# Mutating an antibody Fv against a putative pterin-4-alpha-carbinolamine dehydratase

The target is a putative pterin-4-alpha-carbinolamine dehydratase from Actinomycetota.

Target sequence: MAVLSNDQVDAALPNLPGWERAAGALRRSVKFPTFLDGIDAVRRVAEFAEEKDHHPDIDIRWRTVTFALVTHAAGGITEKDVQMAEEINRILSD

Starting Fv, numbered sequentially along each chain: VH: EVQLVESGGGLVKPGGSLKLSCAASGFTLSSHPMSWVRQTPEKRLELVAHINQDGDKKYYPDTVKGRFTISRDNAKNTLYLQMSSLKSEDTAMYYCTRGLRTTNLFIYWGQGTTLTVSS VL: DIVMTQSHKFMSTSVGDRVSITCKASQDLIGLLAWYQQRPGQSPKLLIYSAMSRDTGVPDRFTGSGSGTDFTFTISSVQAEDLAVYYCQQTLVDPRTFGGGTKLEIK

Predicted complex (target, then binder):
């Protein structure tokens, strides 16, 4: 599994709305209408992450949830992180 | 339920013009990125126009740039494709498609409307 | 523009068979690849996105795999209703381009 260059990650960002490259990871923050909406989104993301055995870092601050994606075993962002970012966007669009 | 219904196709001579319409229901058209995708008689699929949800960014491939214009009428919840200087290679089935607000996939497709450009 | 190549325009199979359709991109897609099904007389339908994720309601027999420039769409046990043309599409950059399609015929 190859670590993506910064240029490769940046090339994917236009097709990953809401995501940015930050601190060596793909990062997206979402503010939900209610705290429980955020928890439900986290649960749905967690179910998919468990199925794929690839998990985001998730930070929950009241109604704001931040997802961060990096492949720790590879030491950087891989295409698994890009694919998970697209899936999180699909889940959040539901 | 999300529905997209294209209309306005027909037979046009080379050099002519035609405007396609796509009536949307089950969602607010201005809240989503929208596209026109065509399928040639050889069954090749090709993006021909895209408009983002805010309506301020439009994309056209070089094959149609300058000849095709995507637009929308939010009050009628309708997407348009204005086509001019039509060529025989523009003959195709034209599909209206919708993505999700946060993805650029072609998720919802209409049934299509046929444009034939011939003498 | 990224060129998407499906080397087989036609494939014949039988109900119950396993079939795989290939797609090659002219550059690394970093996993941003979709597959569409178009049954006779119908518009295309999204089946797979992000190379391997099934869209809502897509049966488990449809799978996607691959990375980089080489991708595969597999039907594990073909059903009669799977008669269709299958298209790959890169979703990395505009214009989001399609492969030429592979028509699956059921004997």
């Amino acid at each position: 599994m190859a670590v993506l260059s910064n240029d490769q990650v940046d090339a994917a960002l236009p097709n990953l709305p809401g995501w940015e490259r930050a601190a060596g990871a793909l990062r997206r923050s979402v503010k939900f209408p209610t705290f429980l909406d955020g928890i439900d989104a986290v649960r749905r993301v967690a179910e998919f992450a468990e199925e794929k055995d690839h998990h985001p870092d998730i930070d929950i601050r009241w109604r704001t949830v931040t997802f961060a994606l990096v492949t720790h075993a590879a030491g950087g962002i891989t295409e698994k992180d890009v694919q998970m970012a697209e899936e999180i966007n699909r889940i959040l669009s539901d | 339920e999300v529905q997209l219904v294209e209309s306005g196709g027909g037979l046009v001579k080379p050099g002519g013009s035609l405007k396609l319409s796509c009536a949307a229901s089950g969602f607010t058209l201005s809240s989503h990125p929208m596209s026109w995708v065509r399928q040639t008689p050889e069954k090749r699929l090709e993006l021909v126009a895209h408009i983002n949800q805010d309506g301020d960014k439009k994309y056209y491939p070089d094959t149609v740039k300058g000849r095709f214009t995507i637009s929308r009428d939010n009050a009628k919840n309708t997407l348009y494709l204005q086509m001019s200087s039509l060529k025989s290679e523009d003959t195709a089935m034209y599909y209206c498609t919708r993505g999700l607000r946060t993805t650029n996939l072609f998720i919802y497709w209409g049934q299509g409307t046929t444009l034939t450009v011939s003498s | 523009d990224i060129v998407m190549t499906q080397s087989h325009k036609f494939m014949s199979t039988s109900v119950g068979d396993r079939v795989s359709i290939t797609c090659k991109a002219s550059q690394d897609l970093i996993g941003l690849l979709a597959w569409y099904q178009q049954r006779p007389g119908q518009s295309p339908k999204l089946l797979i996105y992000s190379a391997m994720s099934r869209d809502t309601g897509v049966p488990d027999r449809f799978t996607g795999s691959g990375s980089g420039t080489d991708f595969t769409f597999t039907i594990s046990s073909v059903q009669a209703e799977d008669l269709a043309v299958y298209y790959c599409q890169q979703t990395l950059v505009d214009p989001r381009t399609f492969g030429g399609g592979t028509k699956l015929e059921i004997k």

All structures and binding effects here are predicted by computation, and none is measured experimentally.

## 1. Light V93T

Light V93T leaves computed binding about level, so the starting design remains the template, the best design so far. In CDR-L3, light Val93 only grazes target Ala11 and Asn15, and threonine grazes Asn15 alone. The side chains are similar in size, and the added hydroxyl finds no steady partner.

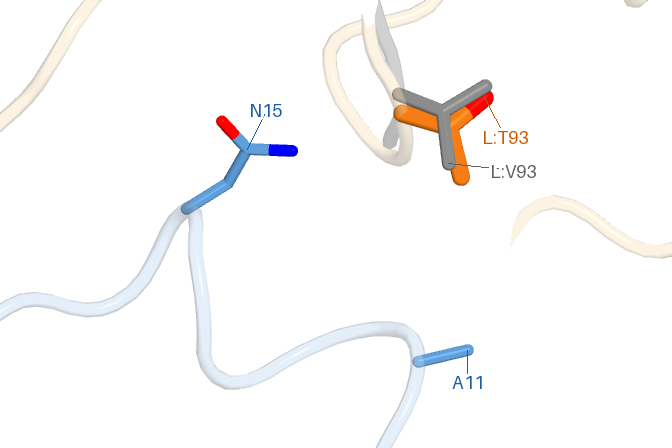
Light V93T beside target Ala11 and Asn15, with the old side chain in gray, the new one in orange and target residues in blue. Here and below, any dashes link polar atoms that lie close in one sampled model; the text goes by what most predictions agree on, which may be fewer bonds.

## 2. Light L32K/S50H

With light L32K/S50H, computed binding goes down sharply, and neither mutation is kept. In the template, light Leu32 rests against target Val82. Light Ser50 lies against target Gln83, forms a backbone hydrogen bond with it, and also bonds to target Glu86.

The variant cannot be placed reliably on the target. A charge at a hydrophobic contact could be responsible, as could a ring in the space of a small serine.

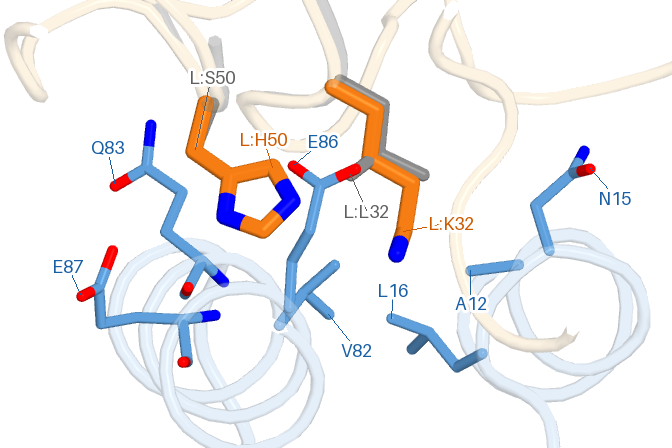
Light L32K/S50H laid onto the template's pose, with target residues including Val82, Gln83 and Glu86.

## 3. Light G31H

Light G31H is predicted to impair binding severely and is dropped. Light Gly31, in CDR-L1, sits just within reach of target Glu79 and Gln83, while the histidine variant has no dependable bound arrangement. There may be too little room for a ring beside this target helix, or the loop may need glycine's backbone freedom.

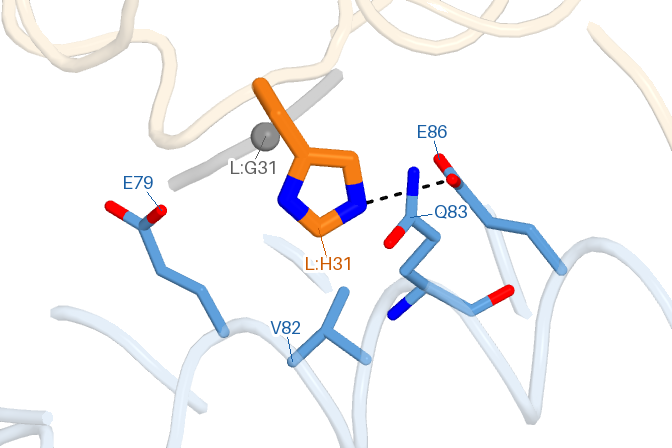
Light G31H with target Glu79, Val82, Gln83 and Glu86.

## 4. Heavy T102Y

Heavy T102Y sends computed binding up by a large margin, and the variant becomes the template. Heavy Thr102, in CDR-H3, touches target Asn89 and hydrogen-bonds to it and to Ser93. Tyrosine holds both through backbone hydrogen bonds and spreads across target Arg28, Asn89, Leu92 and Ser93. Neighbouring heavy Arg101 also comes to rest on target Ser93.

The likely benefit is that the broad ring covers surface beyond threonine's reach, including a hydrophobic leucine, while the loop keeps its polar anchoring.

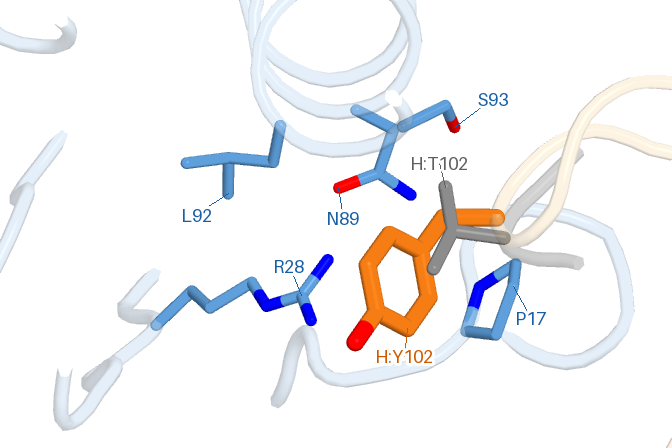
Heavy T102Y among target Pro17, Arg28, Asn89, Leu92 and Ser93.

## 5. Light Y49L/T91V

Computed binding goes down steeply with light Y49L/T91V, so the template stands. Light Tyr49, a framework residue, lies against target Glu87 and Arg90 and hydrogen-bonds to both. Leucine touches these residues and target Glu86 but cannot make the bonds. Light position 91 only brushes target Asn15 and Glu86, before and after.

Light Ser50 gains hydrogen bonds involving the backbone, while heavy Arg101 leaves target Ser93. Losing the aromatic ring is a plausible cost, though this step cannot separate the two mutations.

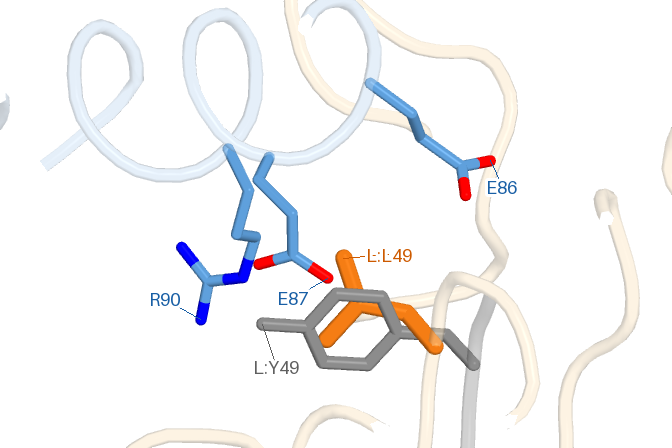
Light Y49L beside target Glu86, Glu87 and Arg90.

## 6. Heavy P33F

Heavy P33F makes little difference to computed binding and is not adopted. Heavy Pro33, in CDR-H1, has no lasting contact with the target, and phenylalanine just reaches target Pro17. Light Ile30 gains contact with target Gln8 and Glu79, and light Arg96 bonds to target Asn15, but heavy Tyr102 and Thr103 give up some packing. These shifts may offset each other.

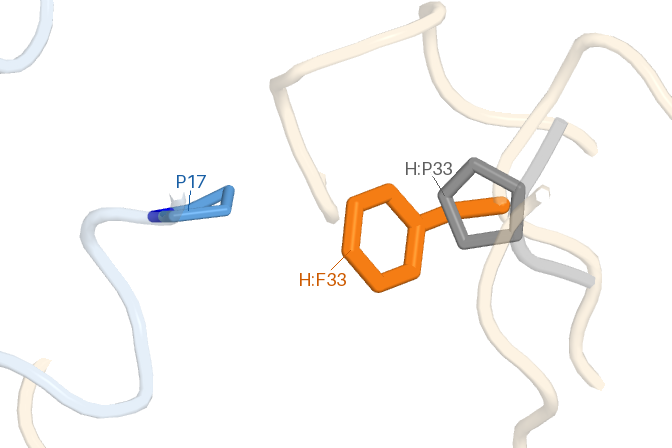
Heavy P33F near target Pro17.

## 7. Heavy N104P / light I30V

Together, heavy N104P / light I30V are predicted to improve binding, and both enter the template. Heavy Asn104 hydrogen-bonds to target Asn15, whereas proline nestles against it. Light Ile30 touches target Leu4 and Val82, and the shorter valine retains only Leu4. Elsewhere, heavy Tyr102 trades target Arg28 for Pro17, and light Asp28 bonds to target Gln8.

Proline restricts the backbone and may steady CDR-H3 in a suitable shape, but neither mutation is tested alone, so the gain belongs to the pair.

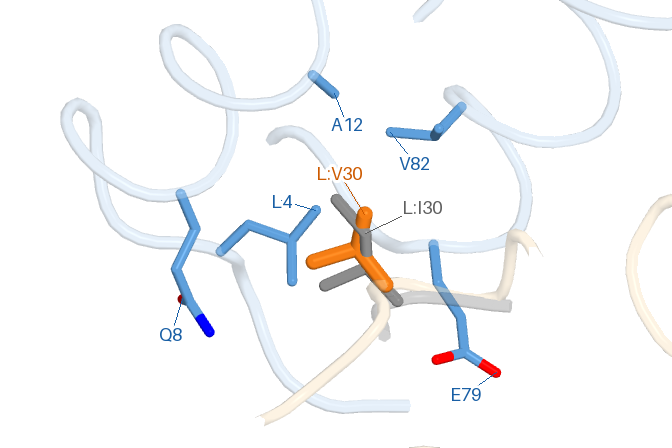
Light I30V with target residues including Leu4, Gln8 and Val82.

## 8. Light L92Y

With light L92Y, computed binding goes up, and the mutation is carried forward. Light Leu92, in CDR-L3, sits on target Ala12 and makes a backbone hydrogen bond to target Asn15. Tyrosine preserves both interactions, extends over target Ala11 and hydrogen-bonds to the backbone of target Gln8. Light Val93 also settles on target Ala11, while heavy Tyr102 loses target Pro17.

Alanines leave a fairly flat patch on a helix. This probably suits a ring that can lie across them and place its hydroxyl by the backbone beyond.

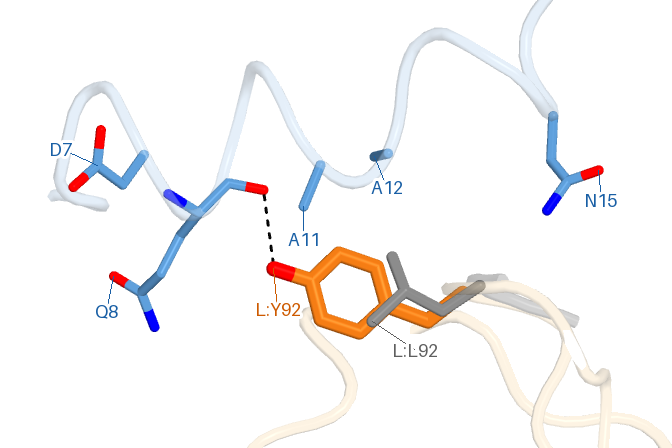
Light L92Y along target Asp7, Gln8, Ala11, Ala12 and Asn15.

## 9. Light T56W

Light T56W is predicted to impair binding greatly, leaving the template unchanged. Light Thr56, in CDR-L2, has only a glancing contact with target Arg90, and the tryptophan variant yields no trustworthy model of the complex. So marginal an original contact does not explain so large a loss.

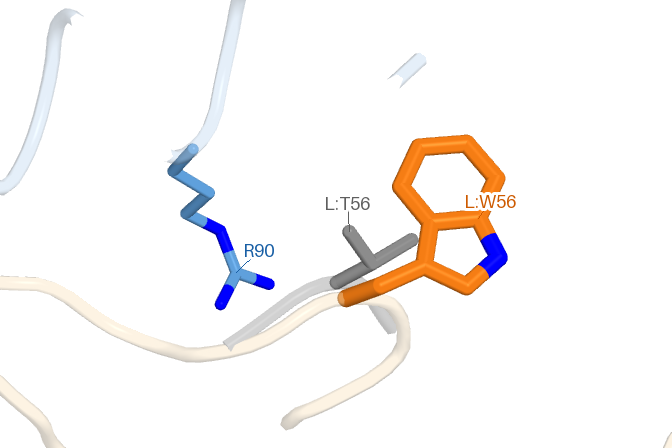
Light T56W laid onto the template's pose, near target Arg90.

## 10. Light D28Y/Y92L

For light D28Y/Y92L, computed binding goes down, and the pair is discarded. Light Asp28 sits near target Glu79, another negative charge. Tyrosine removes that pairing, hydrogen-bonds to target Glu79 and rests against it and Leu4. Light Gly68 and Leu32 also gain contacts.

Returning light position 92 to leucine, however, gives up the bond to target Gln8 and the packing on Ala11. Given step 8, the reversal probably drives the loss. The effect of light D28Y alone remains unknown.

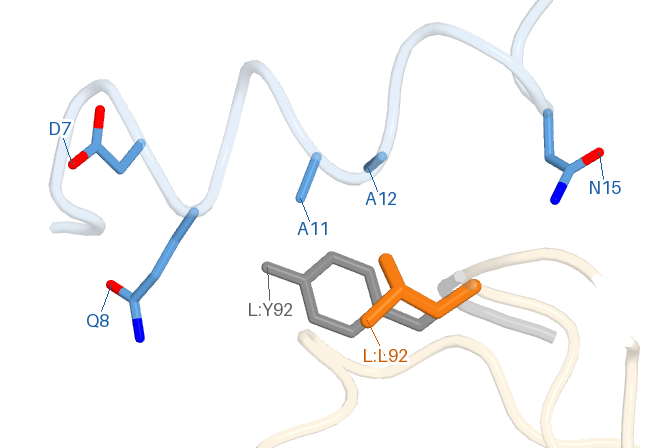
Light Y92L with target residues including Gln8, Ala11, Ala12 and Asn15.

## 11. Light A51S

Computed binding holds steady with light A51S, and the template keeps alanine. Either residue at this CDR-L2 position merely skims target Gln83, and the serine hydroxyl makes no bond to the target. Light Leu32 picks up contact with target Glu86, without evident benefit.

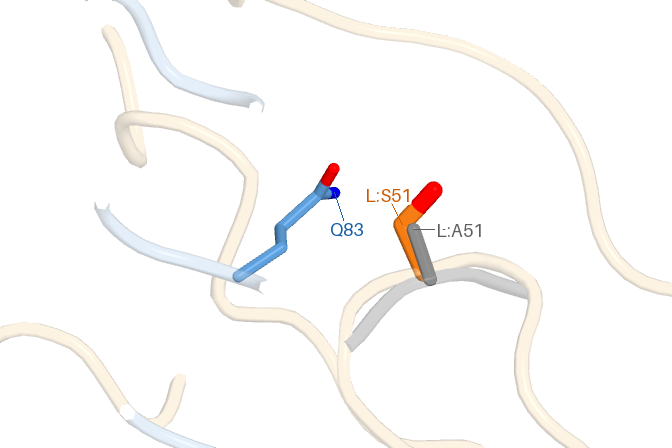
Light A51S beside target Gln83.

## 12. Light V30K/T56K

Light V30K/T56K takes computed binding far down and is not retained. At light position 30, lysine keeps valine's contact with target Leu4 and adds Gln8. At light position 56, it stays on the fringe of target Arg90. Heavy Pro104 gains target Pro17 and light Arg96 bonds to target Asn15, but light Ser50 no longer lies against target Gln83.

A positive charge may be unwelcome next to the target's hydrophobic Leu4 or its positive Arg90. The contacts do not settle which mutation is at fault.

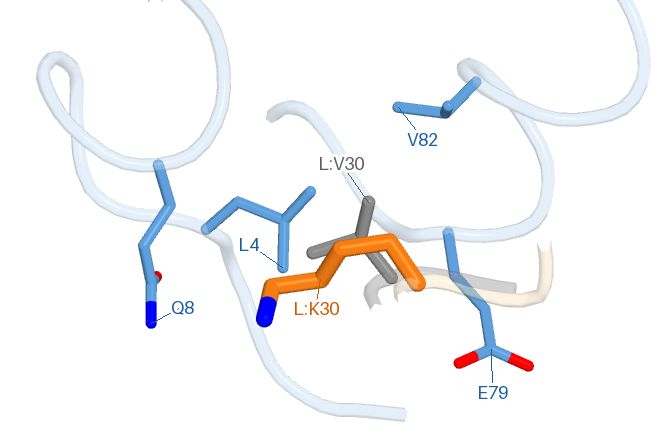
Light V30K among target Leu4, Gln8, Glu79 and Val82.

## 13. Light L32Q/Y49T

The pair light L32Q/Y49T is predicted to impair binding heavily, so the template stays. It replaces the leucine that covers target Val82 and the tyrosine that touches and bonds to target Glu87 and Arg90. The resulting complex is too uncertain to show new contacts. As in steps 2 and 5, losing hydrophobic or aromatic surface along this helix may be costly, although each of these steps changes two residues at once.

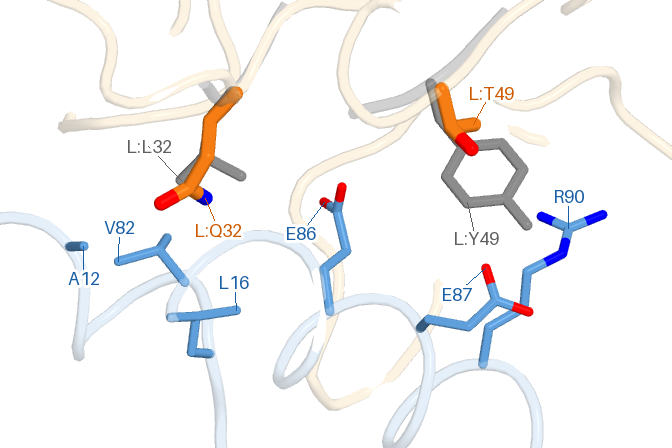
Light L32Q/Y49T laid onto the template's pose, with target residues including Val82, Glu87 and Arg90.

## 14. Heavy Y102H / light Y92F

With heavy Y102H / light Y92F, computed binding goes down, and both tyrosines stay in the template. Heavy His102 keeps the backbone hydrogen bonds and the packing on target Asn89, Leu92 and Ser93. It misses target Arg28, which tyrosine reaches in the current template, and heavy Arg101 loses target Ser93.

Light Phe92 still covers target Ala11 and Ala12 and bonds to Asn15 through the backbone, but has no hydroxyl for target Gln8. Each mutation removes an interaction, and either or both may account for the decline.

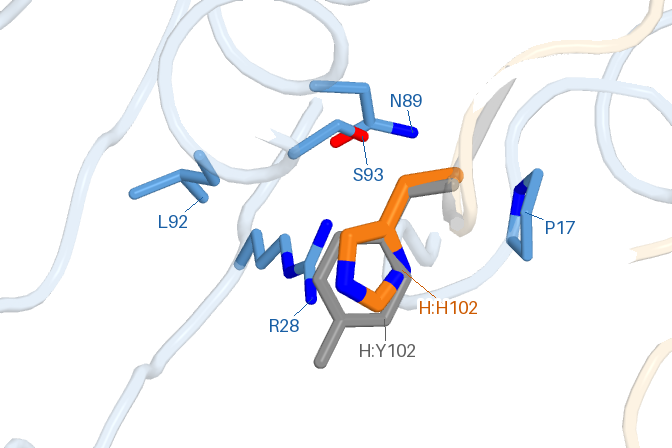
Heavy Y102H among target Pro17, Arg28, Asn89, Leu92 and Ser93.

## 15. Light R96M

Light R96M leaves computed binding essentially unchanged and is not taken up. Arginine and methionine both make only faint contact with target Asn15. The positive charge at this CDR-L3 position therefore seems dispensable when another long side chain takes its place.

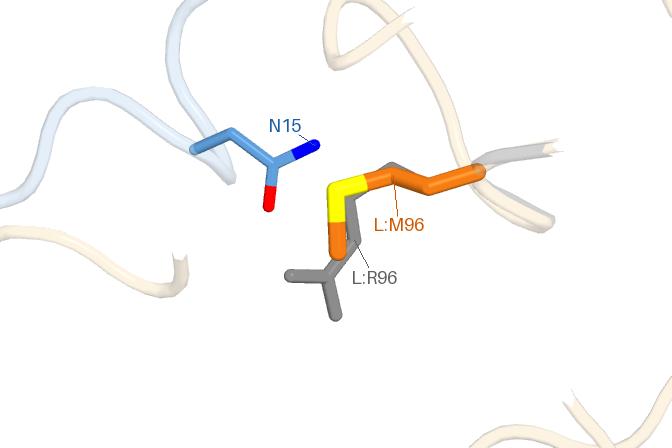
Light R96M near target Asn15.

## 16. Light T56Y

After light T56Y, computed binding is about the same, and the template keeps threonine. Tyrosine likewise only grazes target Arg90, while heavy Thr103 loses its packing on that residue. Since this ring is tolerated, the loss in step 9 cannot reflect a general dislike of aromatics and may be specific to tryptophan's size or shape.

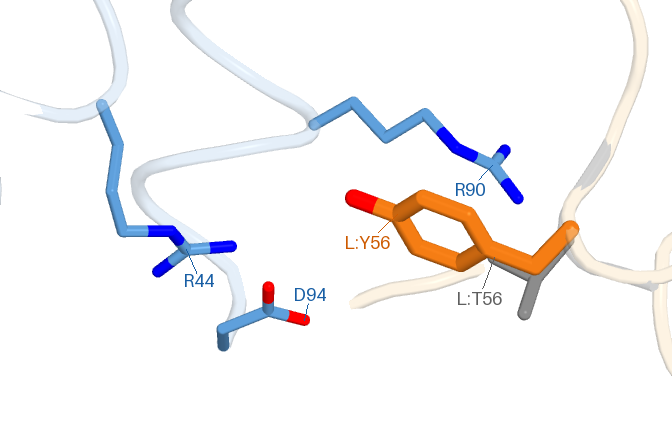
Light T56Y with target Arg44, Arg90 and Asp94.

## 17. Light Y49W

Light Y49W is predicted to have little effect on binding, so tyrosine remains. Tryptophan gives up the hydrogen bonds to target Glu87 and Arg90 but lies across both and Glu86. Heavy Thr103 loses its packing on target Arg90.

Those bonds thus appear replaceable, perhaps by the wider ring's packing. Leucine reaches the same target residues in step 5, so the loss there may come from its smaller, nonaromatic surface or from the accompanying light T91V.

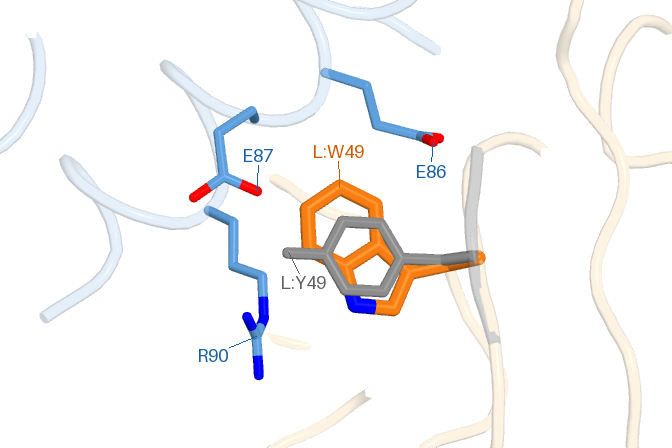
Light Y49W beside target Glu86, Glu87 and Arg90.

## 18. Light R96S

Computed binding goes down sharply with light R96S, and the mutation is rejected. Arginine's faint contact with target Asn15 disappears, and heavy Arg101 leaves target Ser93. Meanwhile, light Asp94 bonds to target Asn15 and light Leu32 meets target Glu86.

These changes do not explain the size of the drop. Because methionine is tolerated, a long side chain here may support the neighbouring loops where the heavy and light chains meet.

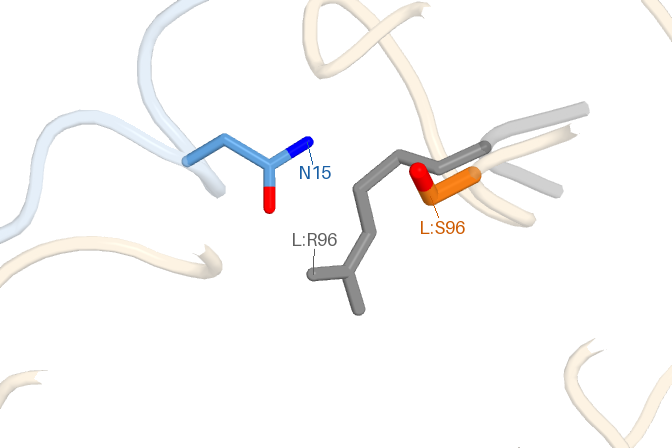
Light R96S near target Asn15.

## The final design

The best design is the template from step 8, carrying heavy T102Y/N104P and light I30V/L92Y. Its computed binding is far above that of the start, and its interface is predicted with confidence.

Final Fv: VH: EVQLVESGGGLVKPGGSLKLSCAASGFTLSSHPMSWVRQTPEKRLELVAHINQDGDKKYYPDTVKGRFTISRDNAKNTLYLQMSSLKSEDTAMYYCTRGLRYTPLFIYWGQGTTLTVSS VL: DIVMTQSHKFMSTSVGDRVSITCKASQDLVGLLAWYQQRPGQSPKLLIYSAMSRDTGVPDRFTGSGSGTDFTFTISSVQAEDLAVYYCQQTYVDPRTFGGGTKLEIK

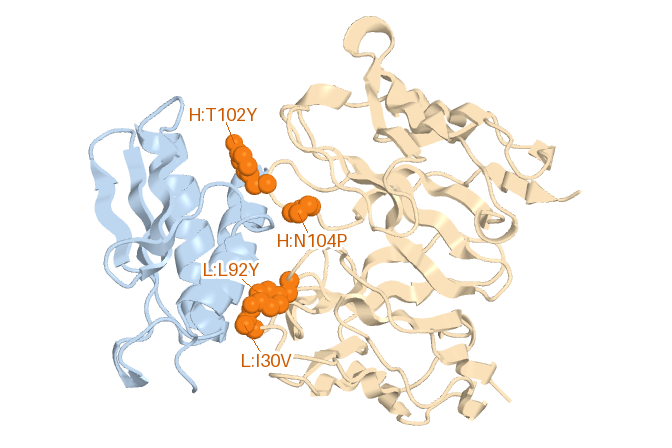
The whole final complex, with the target in pale blue, the binder in pale orange and side chains that differ from the start as orange spheres.

## What this target wants from a binder

The predictions favor tyrosines that add packing while preserving backbone hydrogen bonds. Heavy Tyr102 gives the clearest gain, covering target Arg28, Asn89, Leu92 and Ser93. Light Tyr92 covers target Ala11 and Ala12 and reaches the Gln8 backbone. Heavy Pro104 on target Asn15 and light Val30 on target Leu4 are favored as a pair.

Along the target helix from Val82 to Arg90, the models favor keeping glycine at light 31, hydrophobic leucine at light 32, small polar serine at light 50, and tyrosine or tryptophan at light 49. The evidence for light 32 and 50 comes only from paired mutations. Heavy Leu100 and Thr103 also contact target Arg90, and light Asp55 forms a salt bridge with it, though these positions are untested.

The predictions argue against histidine at light 31, tryptophan at light 56, lysines at light 30 and 56 together, and shortening light 96 to serine. Several of these positions scarcely meet the target, so a residue with little contact is not necessarily safe to change.